# Designing a minibinder against an SCP2 sterol-binding domain

The target is an SCP2 sterol-binding domain-containing protein from Sporolactobacillaceae.

Target sequence: MLRERSEHFIDALSQKPSLTPLYKNRRFTVEIQDGYERVWIELADGKCRLLDTEPLEVDITVSGDAQMIETLMDGRERMLLMDEEGRLEVDGTLRNLLALESLFVLTGDEADSWHHRA

Starting binder, 93 residues: MSSALRRILSIARLLLYAAAAAGSESEFEKIKKKLKKFVKQIKKANLSPEERKVADRIADLADEYMDALEEDEEDADDVLDELIEIVEFFLDQ

Predicted starting complex, target first:
């Protein structure tokens, strides 16, 4: 579920090396919770990976029900808009949040229009 | 990179650096008018699916920047910095 979606996101990002420099100079750890699972994703040194154990600190936390997390990780809607609407709970510095949002939307499936469900 | 996307990125860079250099409300208002027109041009551009994602991200961040200018100058600076970073990155490719 969430772990499989996270692996899909990481694979999609690895298949788009043109996006590597968007996070090559950034280091942050993301915690995502969907109500069933909790995962930690690390972006560092031009690599994106799942962590096997809970890190000491995280830079970004994202919480929501499984359907909202699915929508987010598929890149179908913008993370900060979902947060403003109360569909996600997101915490982090704005610069880190914007960088993460860019990665989700740029790795998303197909060239669908944003907000097509809104 | 297609010539259409390169032109979009080049125009964005000019407008964003003008925004970074602006120091008065009248300068910001002129830049907001140009950004609004630019966002409409991006949305009408004929681009490949992958290039569409990049252009649409730029348009979305430009909209966020214009909104932040009215609400929170510190947030506006953060959005502008991310937007410039993306534009410069793709132009350097």
């Amino acid at each position: 579920m969430l772990r499989e979606r996270s692996e899909h996101f990481i694979d999609a990002l690895s298949q788009k090396p043109s996006l590597t420099p968007l996070y090559k100079n950034r280091r942050f750890t993301v915690e995502i919770q969907d109500g069933y699972e909790r995962v930690w994703i690390e972006l560092a040194d031009g690599k994106c990976r799942l962590l096997d154990t809970e890190p000491l600190e995280v830079d970004i936390t994202v919480s929501g029900d499984a359907q909202m997390i699915e929508t987010l990780m598929d890149g179908r809607e913008r993370m900060l808009l979902m947060d403003e609407e109360g569909r996600l709970e997101v915490d982090g510095t704005l610069r880190n949040l914007l960088a993460l949002e860019s990665l989700f939307v740029l790795t998303g499936d197909e060239a669908d229009s944003w907000h097509h469900r809104a | 990179m297609s010539s259409a996307l390169r032109r979009i990125l080049s125009i964005a860079r000019l407008l964003l650096y003008a925004a970074a250099a602006a120091g008065s409300e009248s300068e910001f208002e002129k830049i907001k008018k140009k950004l609004k027109k630019f966002v409409k041009q991006i949305k009408k551009a004929n681009l490949s699916p992958e290039e569409r994602k990049v252009a649409d991200r730029i348009a979305d961040l430009a909209d966020e920047y214009m909104d932040a200018l009215e609400e929170d100058e510190e947030d506006a600076d953060d959005v502008l910095d991310e937007l410039i970073e993306i534009v410069e990155f793709f132009l350097d490719q």

Every structure and every effect on binding described here is computed, taken from a structure prediction model's own scoring of the interface, and none has been measured.

## Asp60Gln

Asp60 sits on the binder's third helix, where it packs against target Arg78. The edit replaces it with Gln, which is slightly longer and has no charge.

The predicted effect is negative, so the starting sequence remains the parent sequence. Gln60 still packs against target Arg78, so the contact itself survives. What is lost is a negative charge beside a positive one, and that is the likely reason for the drop.

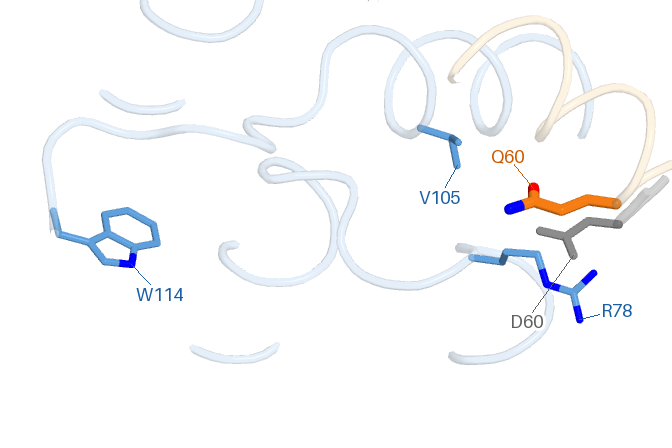
Asp60Gln in close-up, with the old side chain in gray, the new one in orange and target residues, including Arg78, in blue. Each close-up shows one of several predicted models, with close polar atoms joined by dashes; a bond that most other predictions lack is treated as absent in the text.

## Arg57His

Arg57, one helical turn before Asp60, is busy. It forms a salt bridge with target Glu101, hydrogen-bonds to target Ser102 and to the backbone of target Leu98, and packs on Glu101 and Ser102. His is shorter and carries less positive charge.

This design falls far behind in the prediction, and the parent sequence stands. His57 keeps the packing and the hydrogen bond to target Ser102, and it adds a contact with target Val105. The salt bridge and the bond to the Leu98 backbone are gone, and their loss probably outweighs the gain.

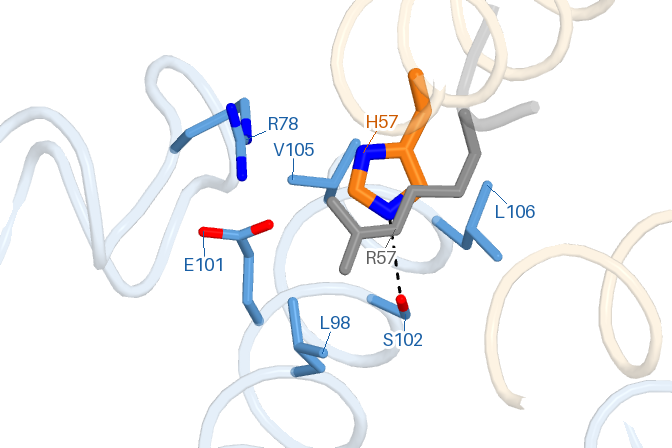
Arg57His in close-up, with target Leu98, Glu101, Ser102 and Val105 among the residues drawn.

## Arg57Lys

The same arginine, with the same set of contacts, is now replaced by Lys. The positive charge stays, but the side chain ends in a single amine instead of the broad, flat guanidinium group.

Predicted binding is much weaker, and the parent sequence is unchanged. The model no longer settles on a reliable placement for this design, so there are no new contacts to read. Charge alone does not appear to be enough here; Lys offers fewer hydrogen-bonding groups than Arg, which may be why.

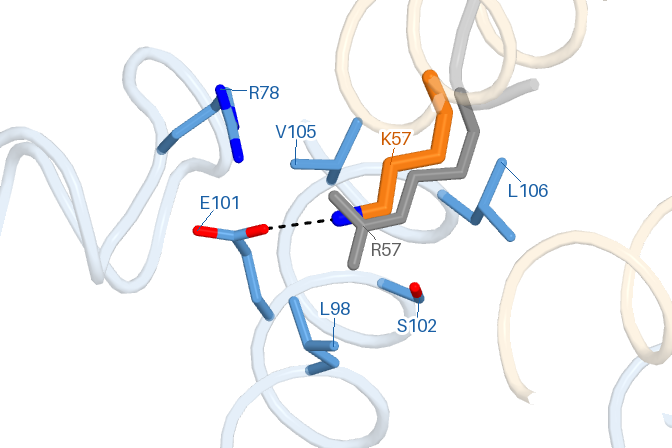
Arg57Lys in close-up, with target Leu98, Glu101 and Ser102 among the residues drawn.

## Arg57Leu

A third replacement at position 57 puts in Leu, which is oily and uncharged. It can pack, but it cannot pair with target Glu101 or hydrogen-bond to target Ser102 or the Leu98 backbone.

By the score this design is greatly inferior to the parent sequence, which is kept. Again no dependable complex is predicted. The likely reason is that Leu leaves a charged and polar patch of the target without a partner.

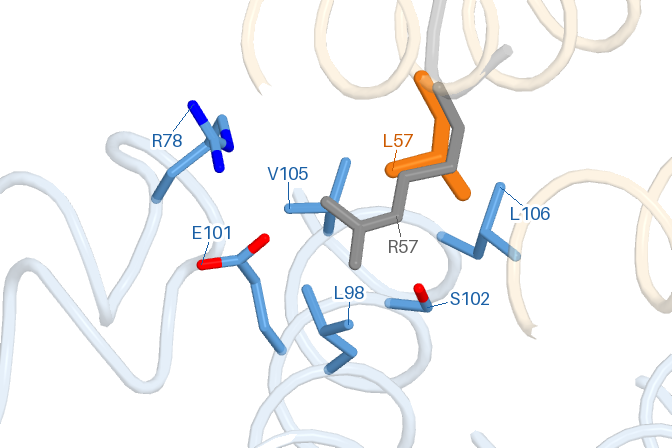
Arg57Leu in close-up, with target Leu98, Glu101, Ser102 and Val105 among the residues drawn.

## Lys53Tyr + Phe89Leu

Two edits arrive together. Lys53, on the third helix, packs on target Leu106 and hydrogen-bonds to the backbone of target Gly108, though it also lies near the like charge of target Lys16. Phe89, near the end of the fourth helix, packs on target Ser18, Pro21 and Leu22. Tyr brings an aromatic ring to position 53, while Leu makes position 89 smaller but keeps it oily.

The design ranks far lower, so neither edit is carried forward. The model gives no trustworthy arrangement of the pair, and nothing here separates one edit's effect from the other's.

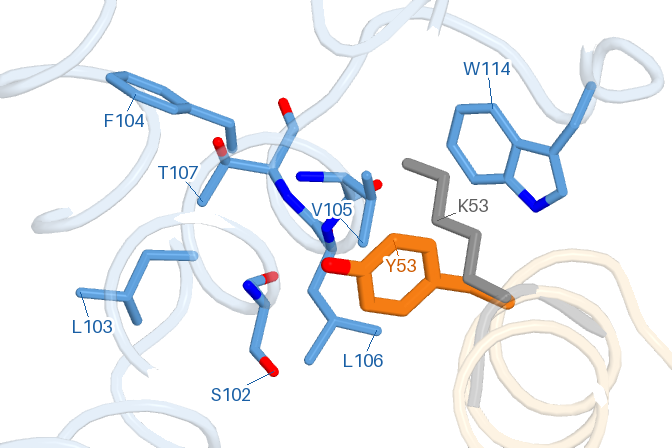
Lys53Tyr laid onto the earlier design's pose, with target Val105, Leu106 and Thr107 among the residues drawn.

## Glu64Asp

Glu64 lies further along the third helix, close to target Glu101, where two negative charges face each other. Asp keeps the charge on a side chain one carbon shorter.

The predicted effect is positive, and Asp64 enters the parent sequence. The new side chain forms a salt bridge with target Arg78, although it remains near target Glu101. The gained pairing of opposite charges is a reasonable explanation for the improvement.

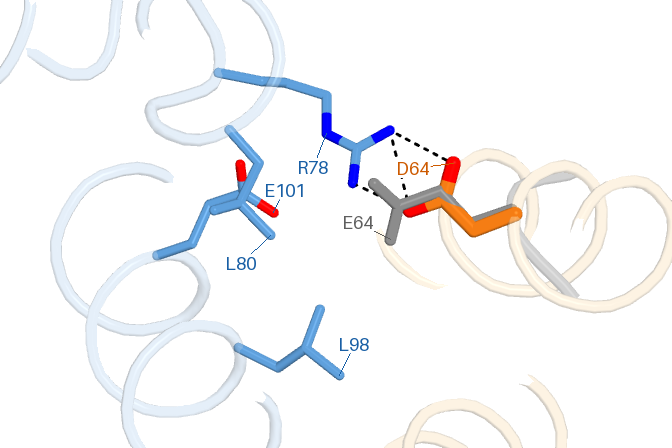
Glu64Asp in close-up, with target Arg78, Leu80, Leu98 and Glu101 drawn.

## Glu82Arg + Glu85Gln

Both residues are on the fourth helix, facing basic parts of the target. Glu82 forms a salt bridge with target Arg26, packs on target Leu98 and hydrogen-bonds to target Ser102. Glu85 forms salt bridges with target Arg26 and Arg95. The edits reverse the charge at 82 and remove it at 85.

Predicted binding is far weaker, and the parent sequence with Asp64 is retained. No confident placement emerges. Putting an arginine opposite target arginines should cause repulsion, a likely contributor, but the two edits were made together and their shares are unknown.

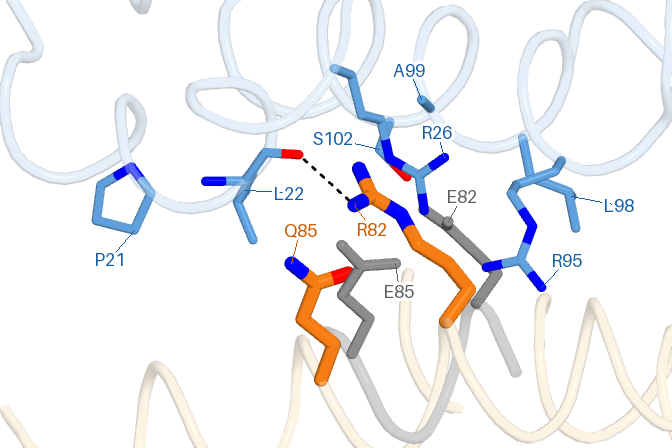
Glu82Arg and Glu85Gln in close-up, with target Arg26, Arg95, Leu98 and Ser102 among the residues drawn.

## Phe90Trp

Phe90, close to the binder's C-terminus, packs on target Leu19 and Leu106. Trp is also aromatic but bulkier.

This design comes out behind the parent sequence, which does not change. Trp90 packs on target Ser18 and Leu19 but loses Leu106. Nearby, Val79 gives up its contact with target Leu98, and Phe89 its contact with target Leu22. The extra bulk probably fits this oily site less well.

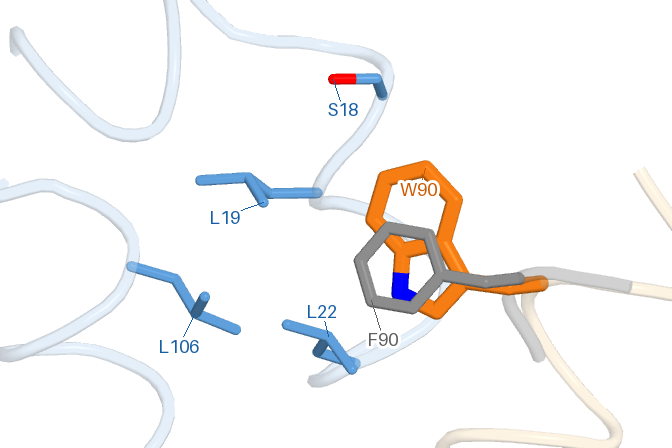
Phe90Trp in close-up, with target Ser18, Leu19, Leu22 and Leu106 drawn.

## Val54Trp + Phe89Arg

Val54, on the third helix, only grazes target Leu106. Phe89 packs on target Leu19, Pro21 and Leu22. One edit puts a large aromatic ring at 54; the other puts a long, charged side chain at 89.

The score places this design far below the parent sequence, so both edits are dropped. The predicted complex is not reliable enough to interpret. A charged group among oily target residues is a plausible problem, as is the added bulk at 54, but the result cannot tell them apart.

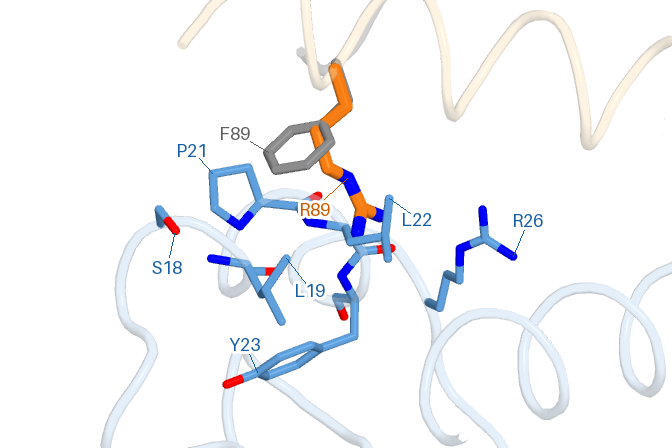
Phe89Arg laid onto the earlier design's pose, with target Leu19, Pro21, Leu22 and Arg26 among the residues drawn.

## Asp64Tyr + Glu85Ile

Asp64 holds its salt bridge with target Arg78 and sits near target Glu101. Glu85 forms salt bridges with target Arg26 and Arg95. Both acids are now replaced, the first by a large aromatic residue with a hydroxyl group, the second by an oily, branched one.

The design comes out ahead, and Tyr64 and Ile85 join the parent sequence. Tyr64 packs on target Leu80, Leu98 and Glu101 and hydrogen-bonds to Glu101, while Ile85 makes only slight contact with the target. Asp60 now forms a salt bridge with target Arg78, though Glu82 loses its hydrogen bond to target Ser102. Tyr64's new oily contacts may account for much of the gain, but the edits were not tested separately.

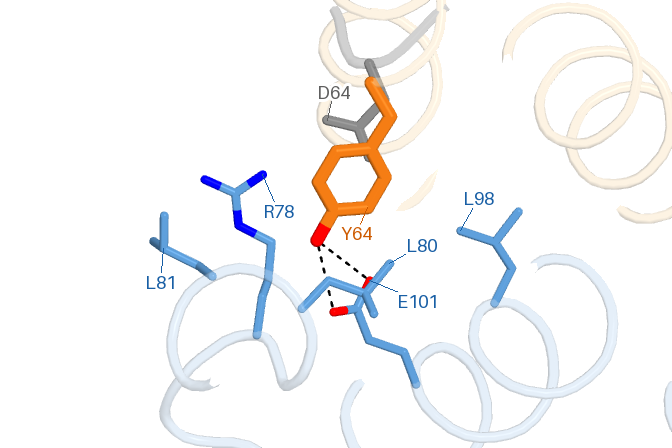
Asp64Tyr in close-up, with target Arg78, Leu80, Leu98 and Glu101 among the residues drawn.

## Arg57Tyr

In the updated parent sequence, Arg57 still has its salt bridge with target Glu101 and its hydrogen bonds to target Ser102 and the Leu98 backbone. Tyr gives up the charge but can both pack and hydrogen-bond.

The predicted effect is close to nil, and Arg57 is kept. Tyr57 packs on target Arg78, Glu101, Ser102 and Val105 and hydrogen-bonds to Glu101 and Ser102. Lys53 shifts as well, exchanging the Gly108 backbone for those of Gly75 and Val105. Tyr's mix of packing and polar contacts probably makes up for the lost salt bridge.

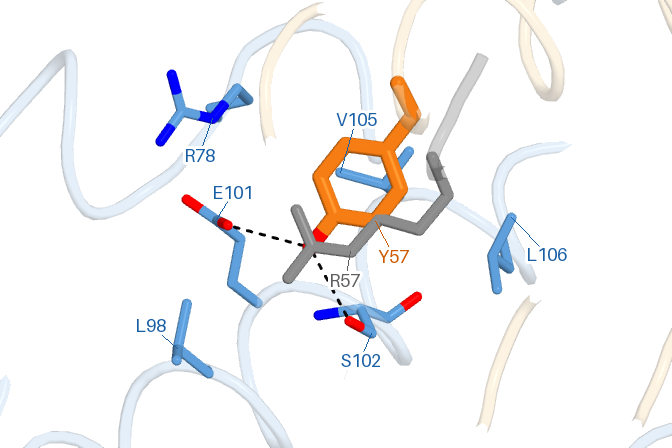
Arg57Tyr in close-up, with target Arg78, Glu101, Ser102 and Val105 among the residues drawn.

## Lys36Arg

Lys36 is on the second helix and has no lasting contact with the target. Arg preserves its positive charge.

The design ranks level with the parent sequence, which stays as it is. Arg36 does not reach the target either, so a conservative change away from the interface has little to act on.

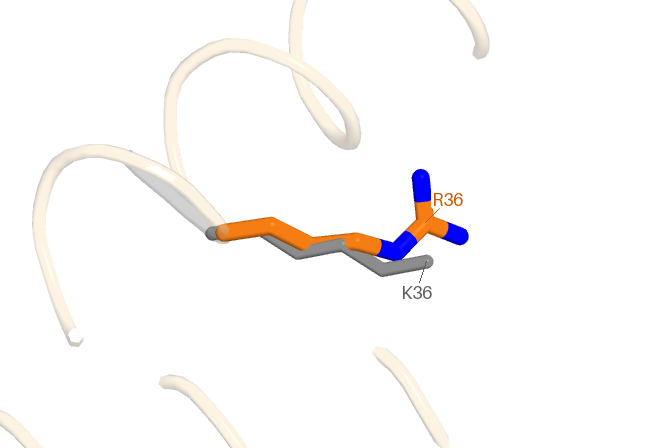
Lys36Arg in close-up, with no target residue near enough to be drawn.

## Asp56Asn

Asp56 is next to Arg57 in sequence, yet it makes no steady contact with the target. Asn is nearly the same size but neutral.

Predicted binding is essentially unchanged, and Asp56 remains. Asn56 also makes no steady contact, which fits the flat result.

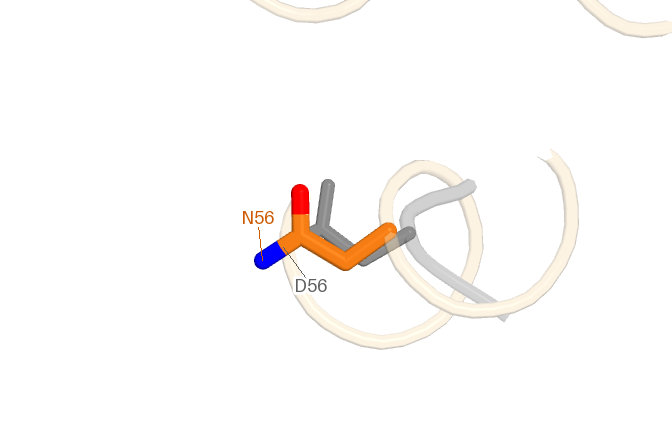
Asp56Asn in close-up, with no target residue near enough to be drawn.

## Phe89Asn

Phe89 now packs on target Ser18, Leu19, Pro21 and Leu22. Asn is smaller and polar, and tests the position without a second edit alongside.

The two designs are about equal by the score, so Phe89 stays in the parent sequence. Asn89 keeps contact with target Pro21 and Leu22 and hydrogen-bonds to the backbone of Ser18. Glu82 regains a hydrogen bond to target Ser102, whereas Tyr64 loses its contacts with Glu101 and Val79 its contact with Leu98. The new polar contacts may balance the lost packing.

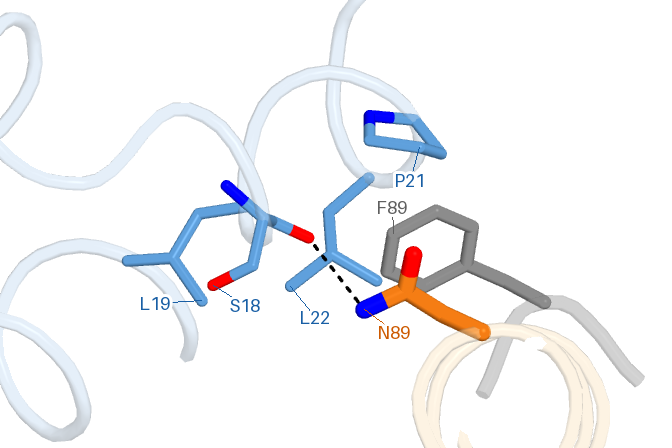
Phe89Asn in close-up, with target Ser18, Leu19, Pro21 and Leu22 drawn.

## Arg57Ile + Asp60Lys

Arg57 has the contacts already described, and Asp60 both packs on and forms a salt bridge with target Arg78. The edits make position 57 oily and reverse the charge at 60.

The design ranks far below the parent sequence, and both edits are discarded. The binder shifts on the target. Ile57 packs on target Arg78, Ser102 and Val105, and Lys60 pairs with target Glu84 instead. Losing two salt bridges, with target Glu101 and Arg78, is a likely cause, though the edits cannot be weighed individually.

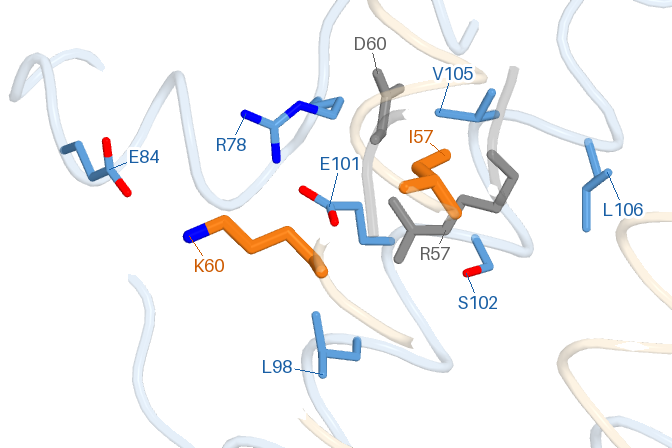
Arg57Ile and Asp60Lys in close-up, with target Arg78, Glu84, Glu101 and Ser102 among the residues drawn.

## Glu50Asp

Glu50, at the start of the third helix, forms a salt bridge with target Lys16 and lies near the like charge of target Glu110. Asp has the same charge but a shorter reach.

There is no real predicted difference, and Glu50 is retained. Asp50 makes no steady contact with the target. The salt bridge therefore seems to add little to the score, perhaps because the nearby Glu110 offsets it.

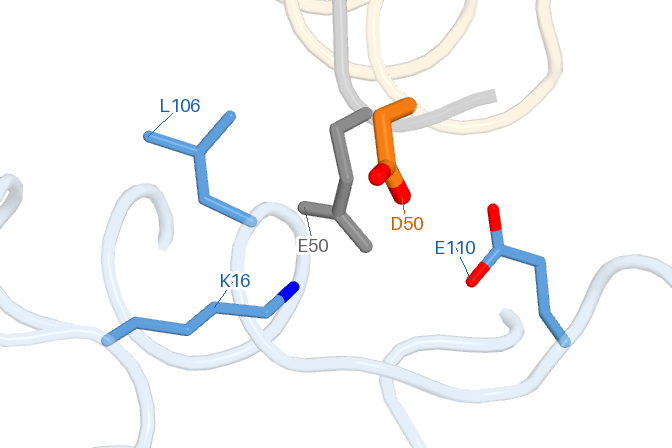
Glu50Asp in close-up, with target Lys16, Leu106 and Glu110 drawn.

## Phe89Ala

Phe89 again begins with packing on target Ser18, Leu19, Pro21 and Leu22. Ala removes the ring and leaves only a small methyl group.

This design is superior by the score, and Ala89 is carried forward. Ala89 itself touches only target Pro21. Elsewhere, Glu82 gains a salt bridge with target Arg95 and Gln93 packs on target Ser18, while Tyr64 loses its contacts with Glu101. The new charge pairing may help, but the contacts do not fully explain why giving up so much packing is favorable.

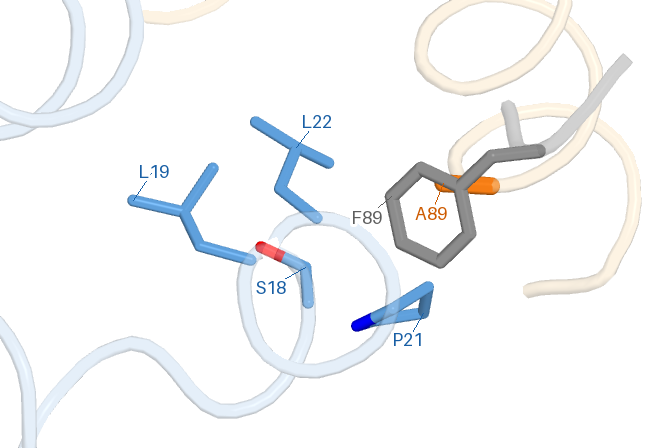
Phe89Ala in close-up, with target Ser18, Leu19, Pro21 and Leu22 drawn.

## The best design

The best design carries Glu64Tyr, Glu85Ile and Phe89Ala relative to the starting sequence. It ranks far higher than that start, and its predicted interface is confident.

Best binder sequence: MSSALRRILSIARLLLYAAAAAGSESEFEKIKKKLKKFVKQIKKANLSPEERKVADRIADLADYYMDALEEDEEDADDVLDELIIIVEAFLDQ

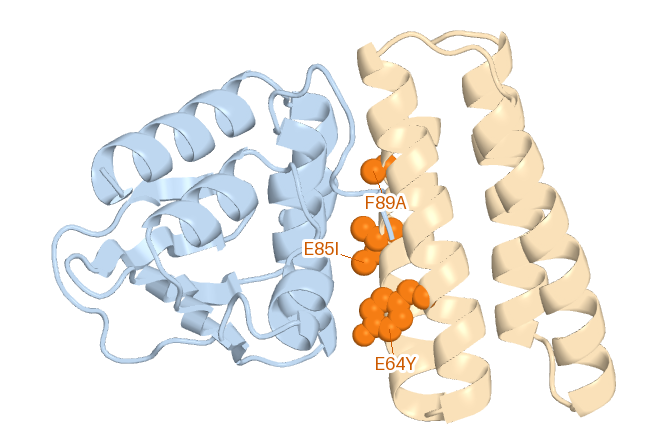
The whole complex, with the target in pale blue, the binder in pale orange and the side chains that differ from the start as orange spheres.

## What this target wants from a binder

The predictions favor a binder that lays its third and fourth helices on the target, with a different chemistry at each point.

On the third helix, position 57 needs a side chain that can satisfy target Glu101 and Ser102. Arg does this, and Tyr scores about as well in the later parent sequence. His, Lys and Leu are all heavily penalized, so neither charge nor oiliness alone suffices. Position 60 favors a negative charge near target Arg78: neutral Gln is worse, and Lys fails in company with Arg57Ile. At position 64, Asp improves on Glu, and Tyr, packing on target Leu80 and Leu98, appears in a better design still, though it arrived with Ile85.

On the fourth helix, Glu82 faces target Arg26 and Arg95, and an acid is the sensible choice; its reversal to Arg fared badly, but only alongside Glu85Gln. Position 85 need not be acidic, since Ile is accepted together with Tyr64. Position 90 prefers Phe to the bulkier Trp beside target Leu19. Position 89 does not need an aromatic ring: Asn matches Phe, and Ala surpasses it. The Leu and Arg versions failed only in paired edits, so they remain unresolved.

The main things to avoid are stripping position 57 of its polar contacts, placing positive charge opposite the target's arginines, and assuming that a larger side chain or more packing must help. Changes at positions 36 and 56, away from the target, are predicted to matter little.